Mutating a minibinder against a TNase-like protein

A tryptophan, with its broad indole ring, was the most distinctive residue of the site on this target, a TNase-like domain-containing protein from Alphaproteobacteria. The site also took in a helix bearing proline, alanine and glutamine, along with several charged side chains. All structures and changes in binding described here came from prediction, and none from experiment.

Target sequence: MIRTMAGATIAALAVAGLATTAAARRYQPPSSPLPIAATTGVPTSIHDGDTFRFGKLRVRVWGIDAPELETQFGPAARAQLVQLVADRRVTCRDTGKRNHDRIVAQCWNWQGIDLAAAMTRTGWAVNWSTFSHGRYLADQQAAQRERRGVFAYGVQPWR

Starting minibinder, 86 residues: MKKKEAEKILKHLFKARNNLSDLLLLLLTALGLVPYSPDGAGKPEPSKLSKEEQKEVKKIAEIVKKQIKEVRKKIDIVYDLRDDDD

A model of the two together, with the target as the first chain:
């Protein structure tokens, strides 16, 4: 019983990991130069598809909304952010907005890929125009057209 | 609550939430509800579980969703109890 679950887990992770690497390179947004005035570090915990920590500093990824962790798509959205970060350095530019103990920041992974853009382009988050001023709308529309992530399941954007 | 105490408790609550999230992903994948792919290209496919197995796995998945919610509430409580100096 427990060993059967563990065996299935290992096989599933191996397949997902292989597909993840190839697919991520194919569909990643163009990278950009990292901002000069930014915080860089390796995230110490990824909480869901739009929130992670640099040690004690909690970061909310600006401009997007990912499904809540306990919902149908939350675990997959979290897994996507984990893959994009890959236990490597992430650079964040603080927007100045705060959400309790969280800074709201635009963040790029070690390859210079905008995390919000990639999460949206793969269909695991949606553009939140109120905050992004439409910045990730094109990524969302591409994910919708290609039926990626949540859009493969007929989900309508909730922001 | 002292900041060092809170951080120890939070470390374990974060691990619990992450483990429950990984478990939920496995359960939902087995149900054919999320064929996760990093590029989002995974297609919906029917579950390979029998109807009876799906019923039992769905029950487990609903419990795990509630457990994630409860762990998140506990995280919020610990933050509220934590001293604010730093």
């Amino acid at each position: 019983m427990i060993r059967t679950m563990a065996g299935a887990t290992i096989a599933a992770l191996a397949v997902a990991g292989l597909a993840t690497t190839a697919a991520a390179r194919r569909y990643q947004p163009p990278s950009s130069p990292l901002p000069i005035a930014a915080t860089t570090g390796v995230p110490t915990s990824i909480h869901d598809g739009d929130t992670f920590r640099f040690g004690k500093l909690r970061v909310r990824v600006w401009g997007i909304d990912a499904p809540e962790l306990e919902t149908q798509f939350g675990p997959a959205a979290r897994a996507q952010l984990v893959q994009l970060v890959a236990d490597r350095r992430v650079t964040c530019r603080d927007t100045g907005k705060r959400n309790h103990d969280r800074i709201v920041a635009q963040c790029w992974n070690w390859q210079g890929i905008d995390l919000a853009a990639a999460m949206t382009r793969t269909g695991w988050a949606v553009n939140w125009s109120t905050f992004s001023h439409g910045r990730y709308l094109a990524d969302q529309q591409a994910a919708q057209r290609e039926r990626r992530g949540v859009f493969a399941y007929g989900v309508q954007p909730w922001r | 609550m002292k900041k060092k105490e809170a951080e120890k408790i939070l470390k374990h609550l974060f691990k619990a939430r992450n483990n429950l999230s990984d478990l939920l992903l496995l359960l939902l994948t087995a149900l054919g509800l999320v064929p996760y792919s990093p590029d989002g290209a995974g297609k919906p496919e029917p579950s390979k579980l029998s109807k009876e197995e799906q019923k039992e796995v769905k029950k487990i998945a609903e419990i795990v969703k509630k457990q994630i919610k409860e762990v998140r509430k506990k995280i919020d409580i610990v933050y509220d109890l934590r001293d604010d100096d730093d």

The binder met the target with two helices and the long loop between them. Each candidate was made from, and compared with, the best design so far, called the baseline.

Phenylalanine in place of Leu25, in the binder's first helix, was predicted to be deleterious. Both side chains rested on the target's Pro75 and Ala76, so the ring found no new partner. This small nonpolar patch probably suited leucine's shape better.

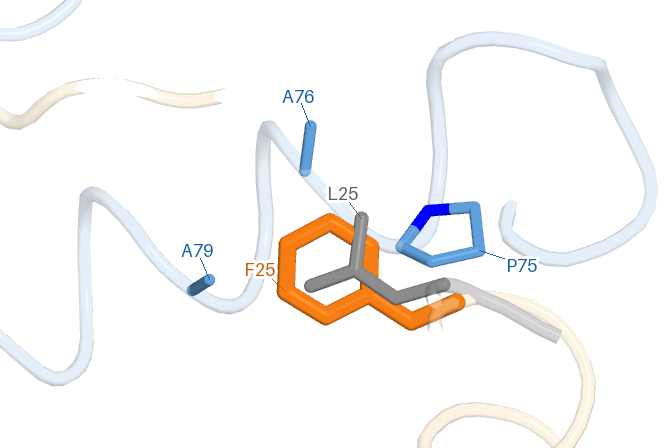
Phenylalanine (orange) in place of Leu25 (gray), with target Pro75, Ala76 and Ala79 (blue). Dashes in these pictures mark polar contacts in a single prediction; some don't hold up in repeat predictions, and the text doesn't count them.

Asparagine in place of Pro38, in the binder's long loop, was predicted to be neutral. The residue kept its backbone hydrogen bond to target Gln80 and added one to Trp124, but stopped touching Gln83. Binder Lys43 also gained bonds to the target's backbone. Gains and losses may have cancelled, and proline stayed.

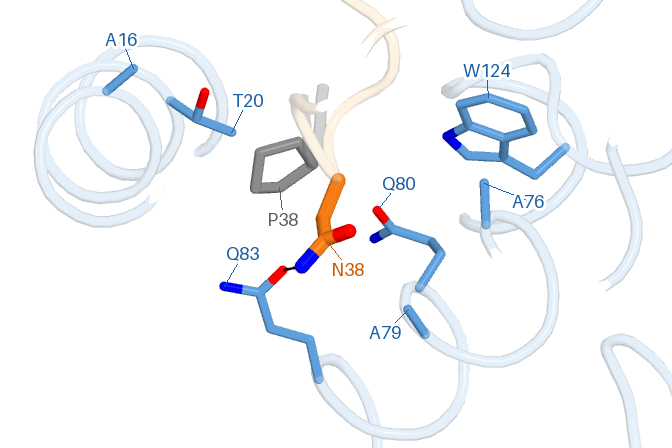
Asparagine in place of Pro38, with target residues including Gln80, Gln83 and Trp124.

With isoleucine in place of Val34 in the same loop, the candidate was inferior by the score. It still lay against target Gln72 and Phe73 and even gained a backbone hydrogen bond to Tyr153, so the contacts did not explain the decline.

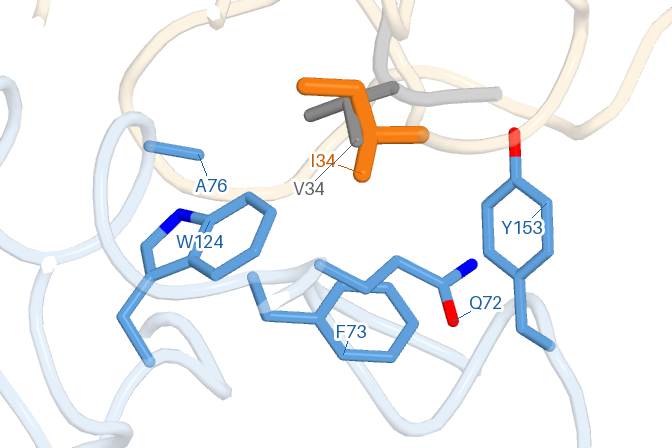
Isoleucine in place of Val34, with target residues including Gln72, Phe73 and Tyr153.

Threonine in place of the binder's Ser37 was predicted to be beneficial and entered the baseline. Either residue only grazed target Gln80 and Trp124. Threonine's branched side chain restricts the backbone, so it may have helped by steadying the loop.

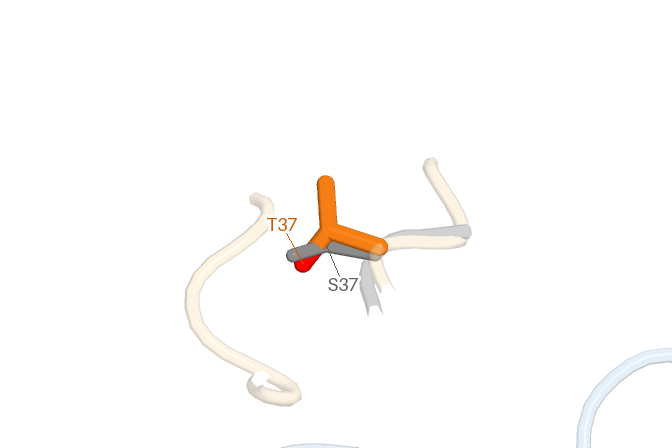
Threonine in place of Ser37, with no target residue near enough to draw.

A candidate with methionine in place of Tyr36 and glutamate in place of Asp39 was predicted to bind more weakly. The tyrosine had nestled against target Ala76, Ala79, Gln80 and Trp124, hydrogen bonding to Gln80, while the aspartate's backbone had bonded to target Arg148. Neither replacement held a lasting contact, and the binder shifted on the target. The cost could not be assigned to either mutation alone.

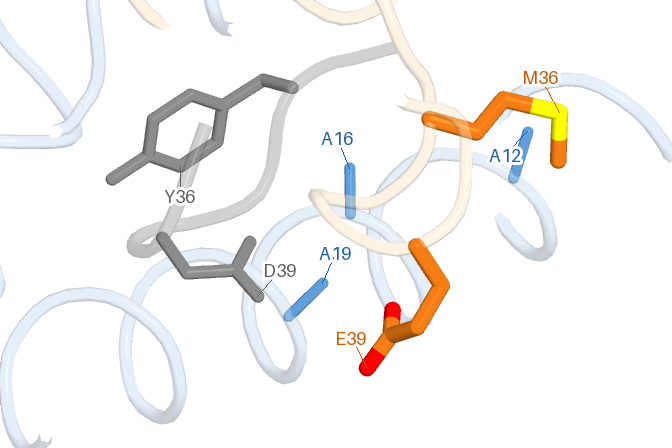
Methionine and glutamate in place of Tyr36 and Asp39, with the old binder overlaid on the new pose and target Ala12, Ala16 and Ala19.

Threonine in place of Arg72, in the binder's second helix, was superior by the score and was kept. Arginine had formed salt bridges with target Glu68 and Glu70, whereas threonine merely brushed His47. Elsewhere, binder Arg17 left target Ser45 and Leu69 to bond with the backbone of His47, though it also neared the like charge of Arg78. Binder Ser21 settled against that target arginine, and binder Lys3 moved away from target Lys56. Exposed salt bridges are often worth little, and the rearrangement may have outweighed them.

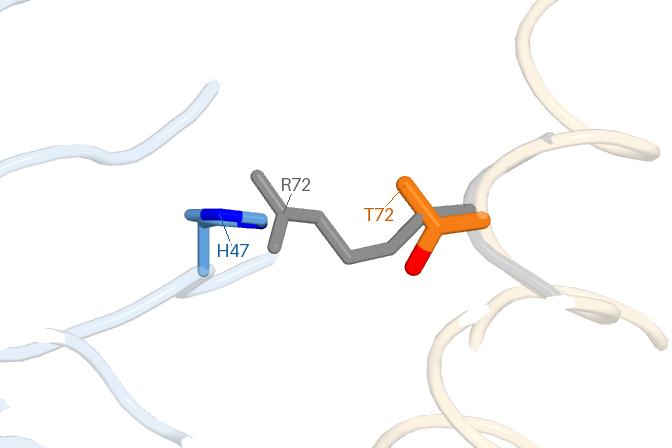
Threonine in place of Arg72, with the old binder overlaid on the new pose and target His47.

Leucine in place of the binder's Tyr36 was predicted to be neutral and was not adopted. Leucine held none of the tyrosine's contacts, but binder Pro35 moved onto target Trp124, and binder Pro38 onto target Ala79 and Gln80. The prolines may have compensated by covering the vacated surface.

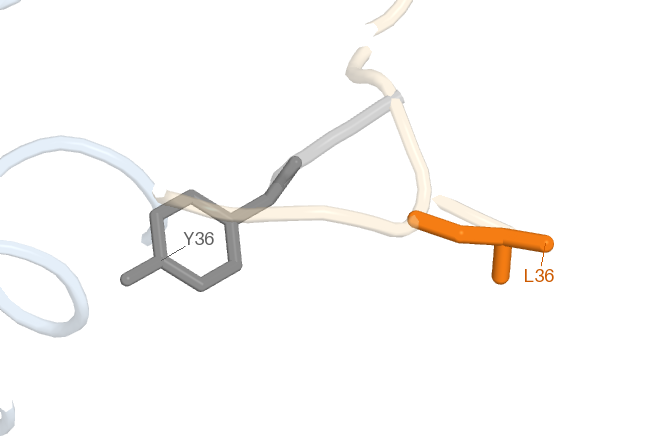
Leucine in place of Tyr36, with the old binder overlaid on the new pose and no target residue in range.

Valine in place of Tyr36, together with lysine in place of Leu49, was predicted to be deleterious. Valine lost touch with the target and the binder's prolines moved in, much as with leucine, while loop position 49 had no stable partner before or after. The contacts thus gave no clear reason for the poorer result.

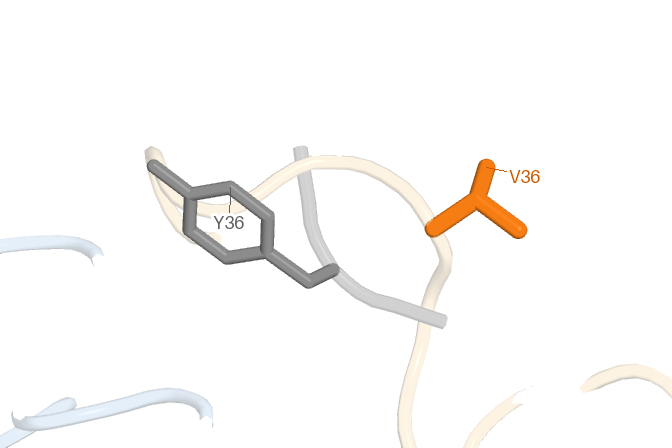
Valine in place of Tyr36, with the old binder overlaid on the new pose and no target residue in range.

Aspartate in place of Leu25 and asparagine in place of Tyr36 gave a candidate far inferior by the score. The binder could no longer be placed reliably, so its new contacts were unknown. Both original residues had covered the largely nonpolar surface around target Ala76. Burying a charge and a polar amide there would plausibly be costly, since both prefer water.

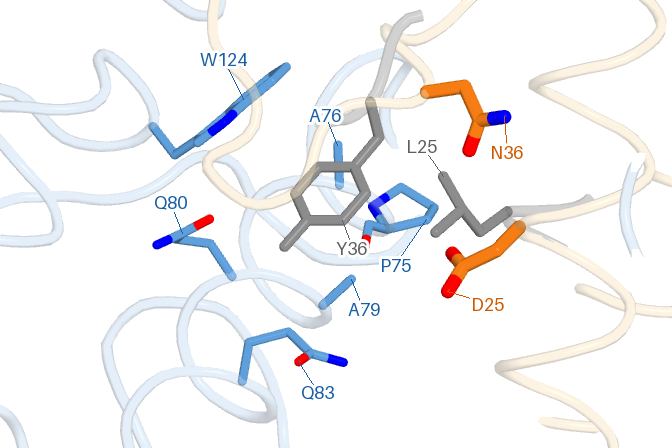
Aspartate and asparagine in place of Leu25 and Tyr36, overlaid on the earlier pose, with target residues including Pro75, Ala76 and Trp124.

Methionine in place of Arg82, in the binder's tail, left the score about level and the baseline unchanged. Both residues only skimmed target Lys56. Binder Asp84 gained a salt bridge to that lysine while binder Asp39 lost one to target Arg148, perhaps an even trade.

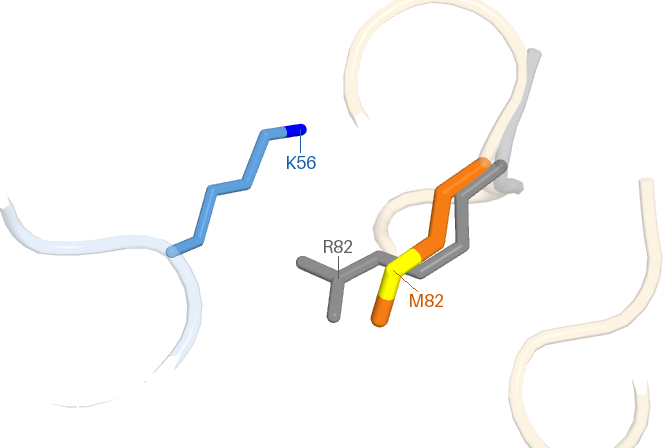
Methionine in place of Arg82, with target Lys56.

With histidine in place of Phe14 and tyrosine in place of Arg82, the binder was predicted to bind more tightly, and both mutations were carried forward. In the first helix, histidine kept phenylalanine's contact with target Ser45 but not with Arg53. The tyrosine lay against target Lys56, and the backbones of binder Tyr82 and Tyr79 both hydrogen bonded to that lysine. An aromatic ring suits lysine's long, positively tipped chain, which may have helped, although neither mutation was tested alone.

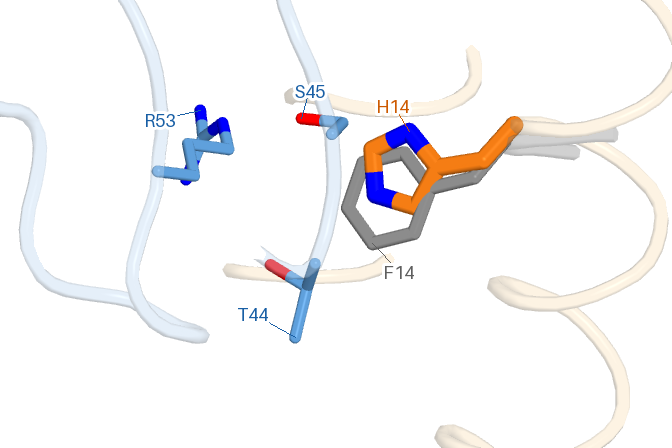
Histidine in place of Phe14, with target Thr44, Ser45 and Arg53.

Alanine in place of Asp22, in the binder's first helix, was predicted to be deleterious. The salt bridge to target Arg78 vanished, as did hydrogen bonds from binder Arg17 and Lys65 to the target's backbone. The aspartate may have mattered because it offset the repulsion between binder Arg17 and target Arg78.

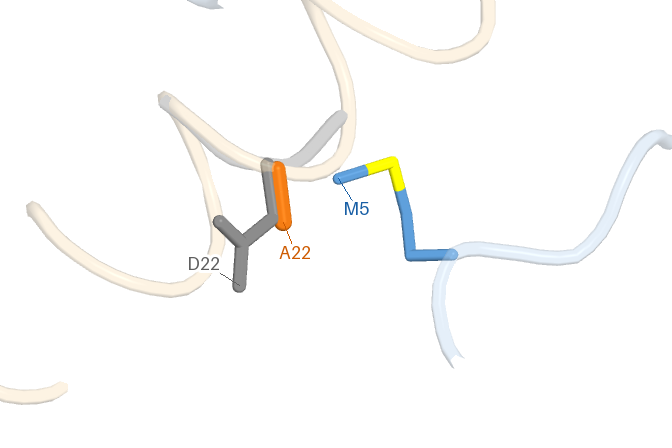
Alanine in place of Asp22, with the old binder overlaid on the new pose and target Met5.

Tyrosine in place of Leu33 and phenylalanine in place of Ile68 were together predicted to be strongly deleterious. The loop residue still met target Gln72, and the second-helix residue still met target Leu69. Despite some gains elsewhere, binder Arg17, Leu28 and Gly32 lost contacts with target His47, Gln72 and Tyr153, respectively. The larger rings may have strained the fit, but the contacts hardly accounted for so large a drop.

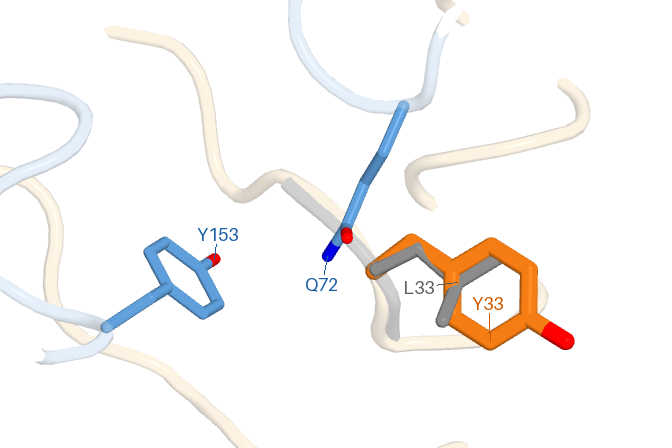
Tyrosine in place of Leu33, with target Gln72 and Tyr153.

Lysine in place of Glu52 with methionine in place of Lys74 was predicted to be neutral, and neither was kept. These positions in the binder's second helix did not engage the target before or after, which probably explained their tolerance.

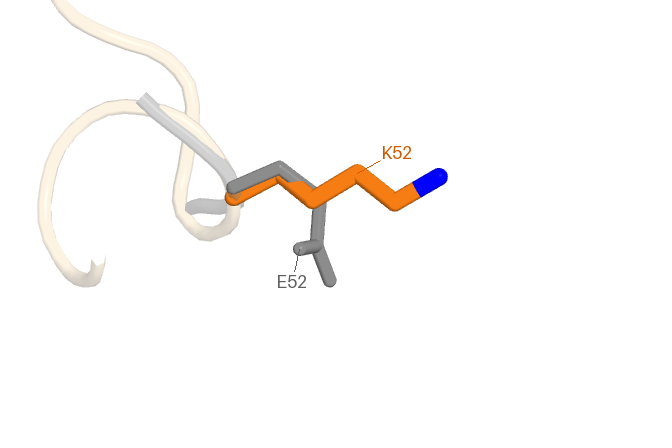
Lysine in place of Glu52, with the old binder overlaid on the new pose and no target residue in range.

Phenylalanine in place of Pro35 and methionine in place of Tyr36 scored about the same as the baseline, which stood. Phenylalanine exchanged proline's packing against target Tyr153 for a backbone hydrogen bond. This time methionine covered target Ala76, Ala79, Gln80 and Trp124, though without tyrosine's hydrogen bonds. Its ability to fill that space apparently depended on the rest of the binder.

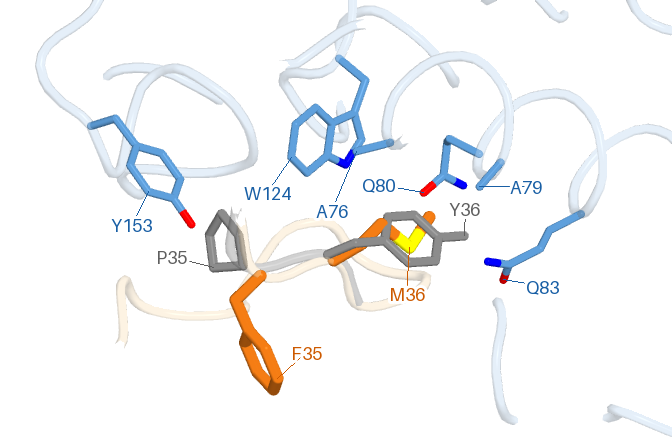
Phenylalanine and methionine in place of Pro35 and Tyr36, with the old binder overlaid on the new pose and target residues including Gln80, Trp124 and Tyr153.

Valine in place of Tyr36 with leucine in place of Pro44 was inferior by the score. Valine again failed to hold the target, and leucine, further along the loop, kept proline's contact with target Tyr153 but lost Ala152. Valine may have been too short, but it was never tried alone.

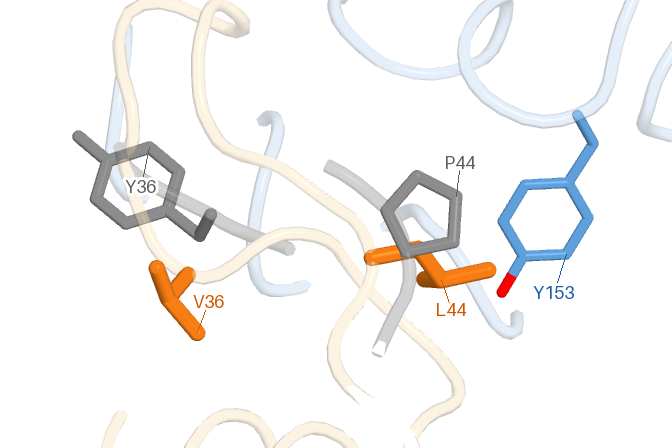
Valine and leucine in place of Tyr36 and Pro44, with the old binder overlaid on the new pose and target Tyr153.

Asparagine in place of Asp83, in the binder's tail, was predicted to be neutral and was not retained. Both residues made only glancing contact with target Lys56, suggesting that this charge contributed little.

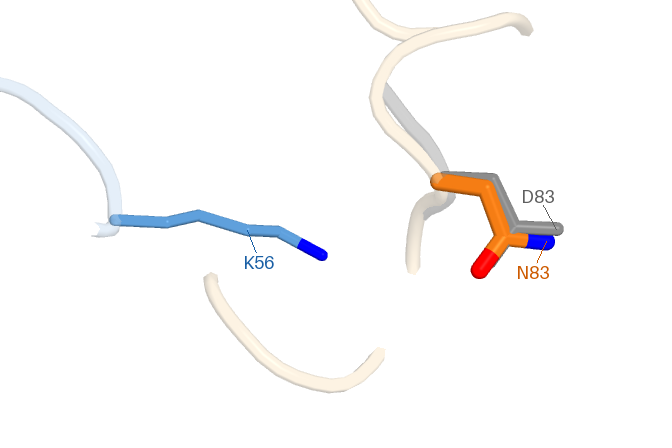
Asparagine in place of Asp83, with target Lys56.

The best design carried histidine in place of Phe14, threonine in place of both Ser37 and Arg72, and tyrosine in place of Arg82. It was far superior to the start by the score, and its interface was predicted with confidence.

Its sequence: MKKKEAEKILKHLHKARNNLSDLLLLLLTALGLVPYTPDGAGKPEPSKLSKEEQKEVKKIAEIVKKQIKEVTKKIDIVYDLYDDDD

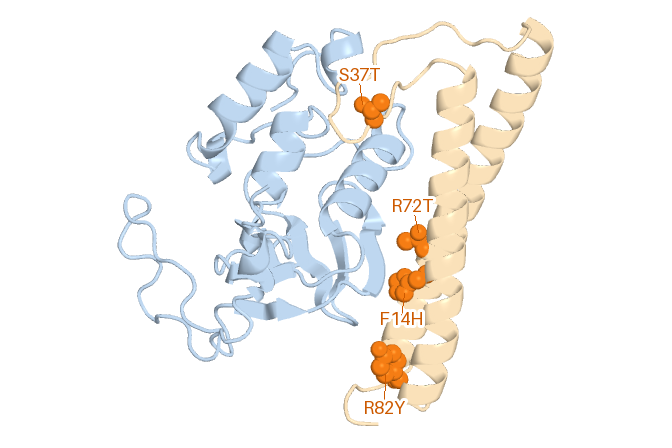
The final complex, with the target pale blue, the binder pale orange and the mutated side chains as orange spheres.

Overall, the predictions favored a binder with leucine at 25 against target Pro75 and Ala76, and an acidic residue at 22 facing target Arg78. In the loop, they favored threonine at 37 beside a large side chain at 36. Tyrosine there spanned the target surface from Ala76 to Trp124, although leucine was tolerated, as was methionine alongside Phe35. They also preferred threonine to arginine at 72, and favored the pairing of binder His14 and Tyr82, against target Ser45 and Lys56. They disfavored a ring at 25, isoleucine at 34, rings at 33 and 68 together, combinations with valine at 36, and short polar residues at both 25 and 36.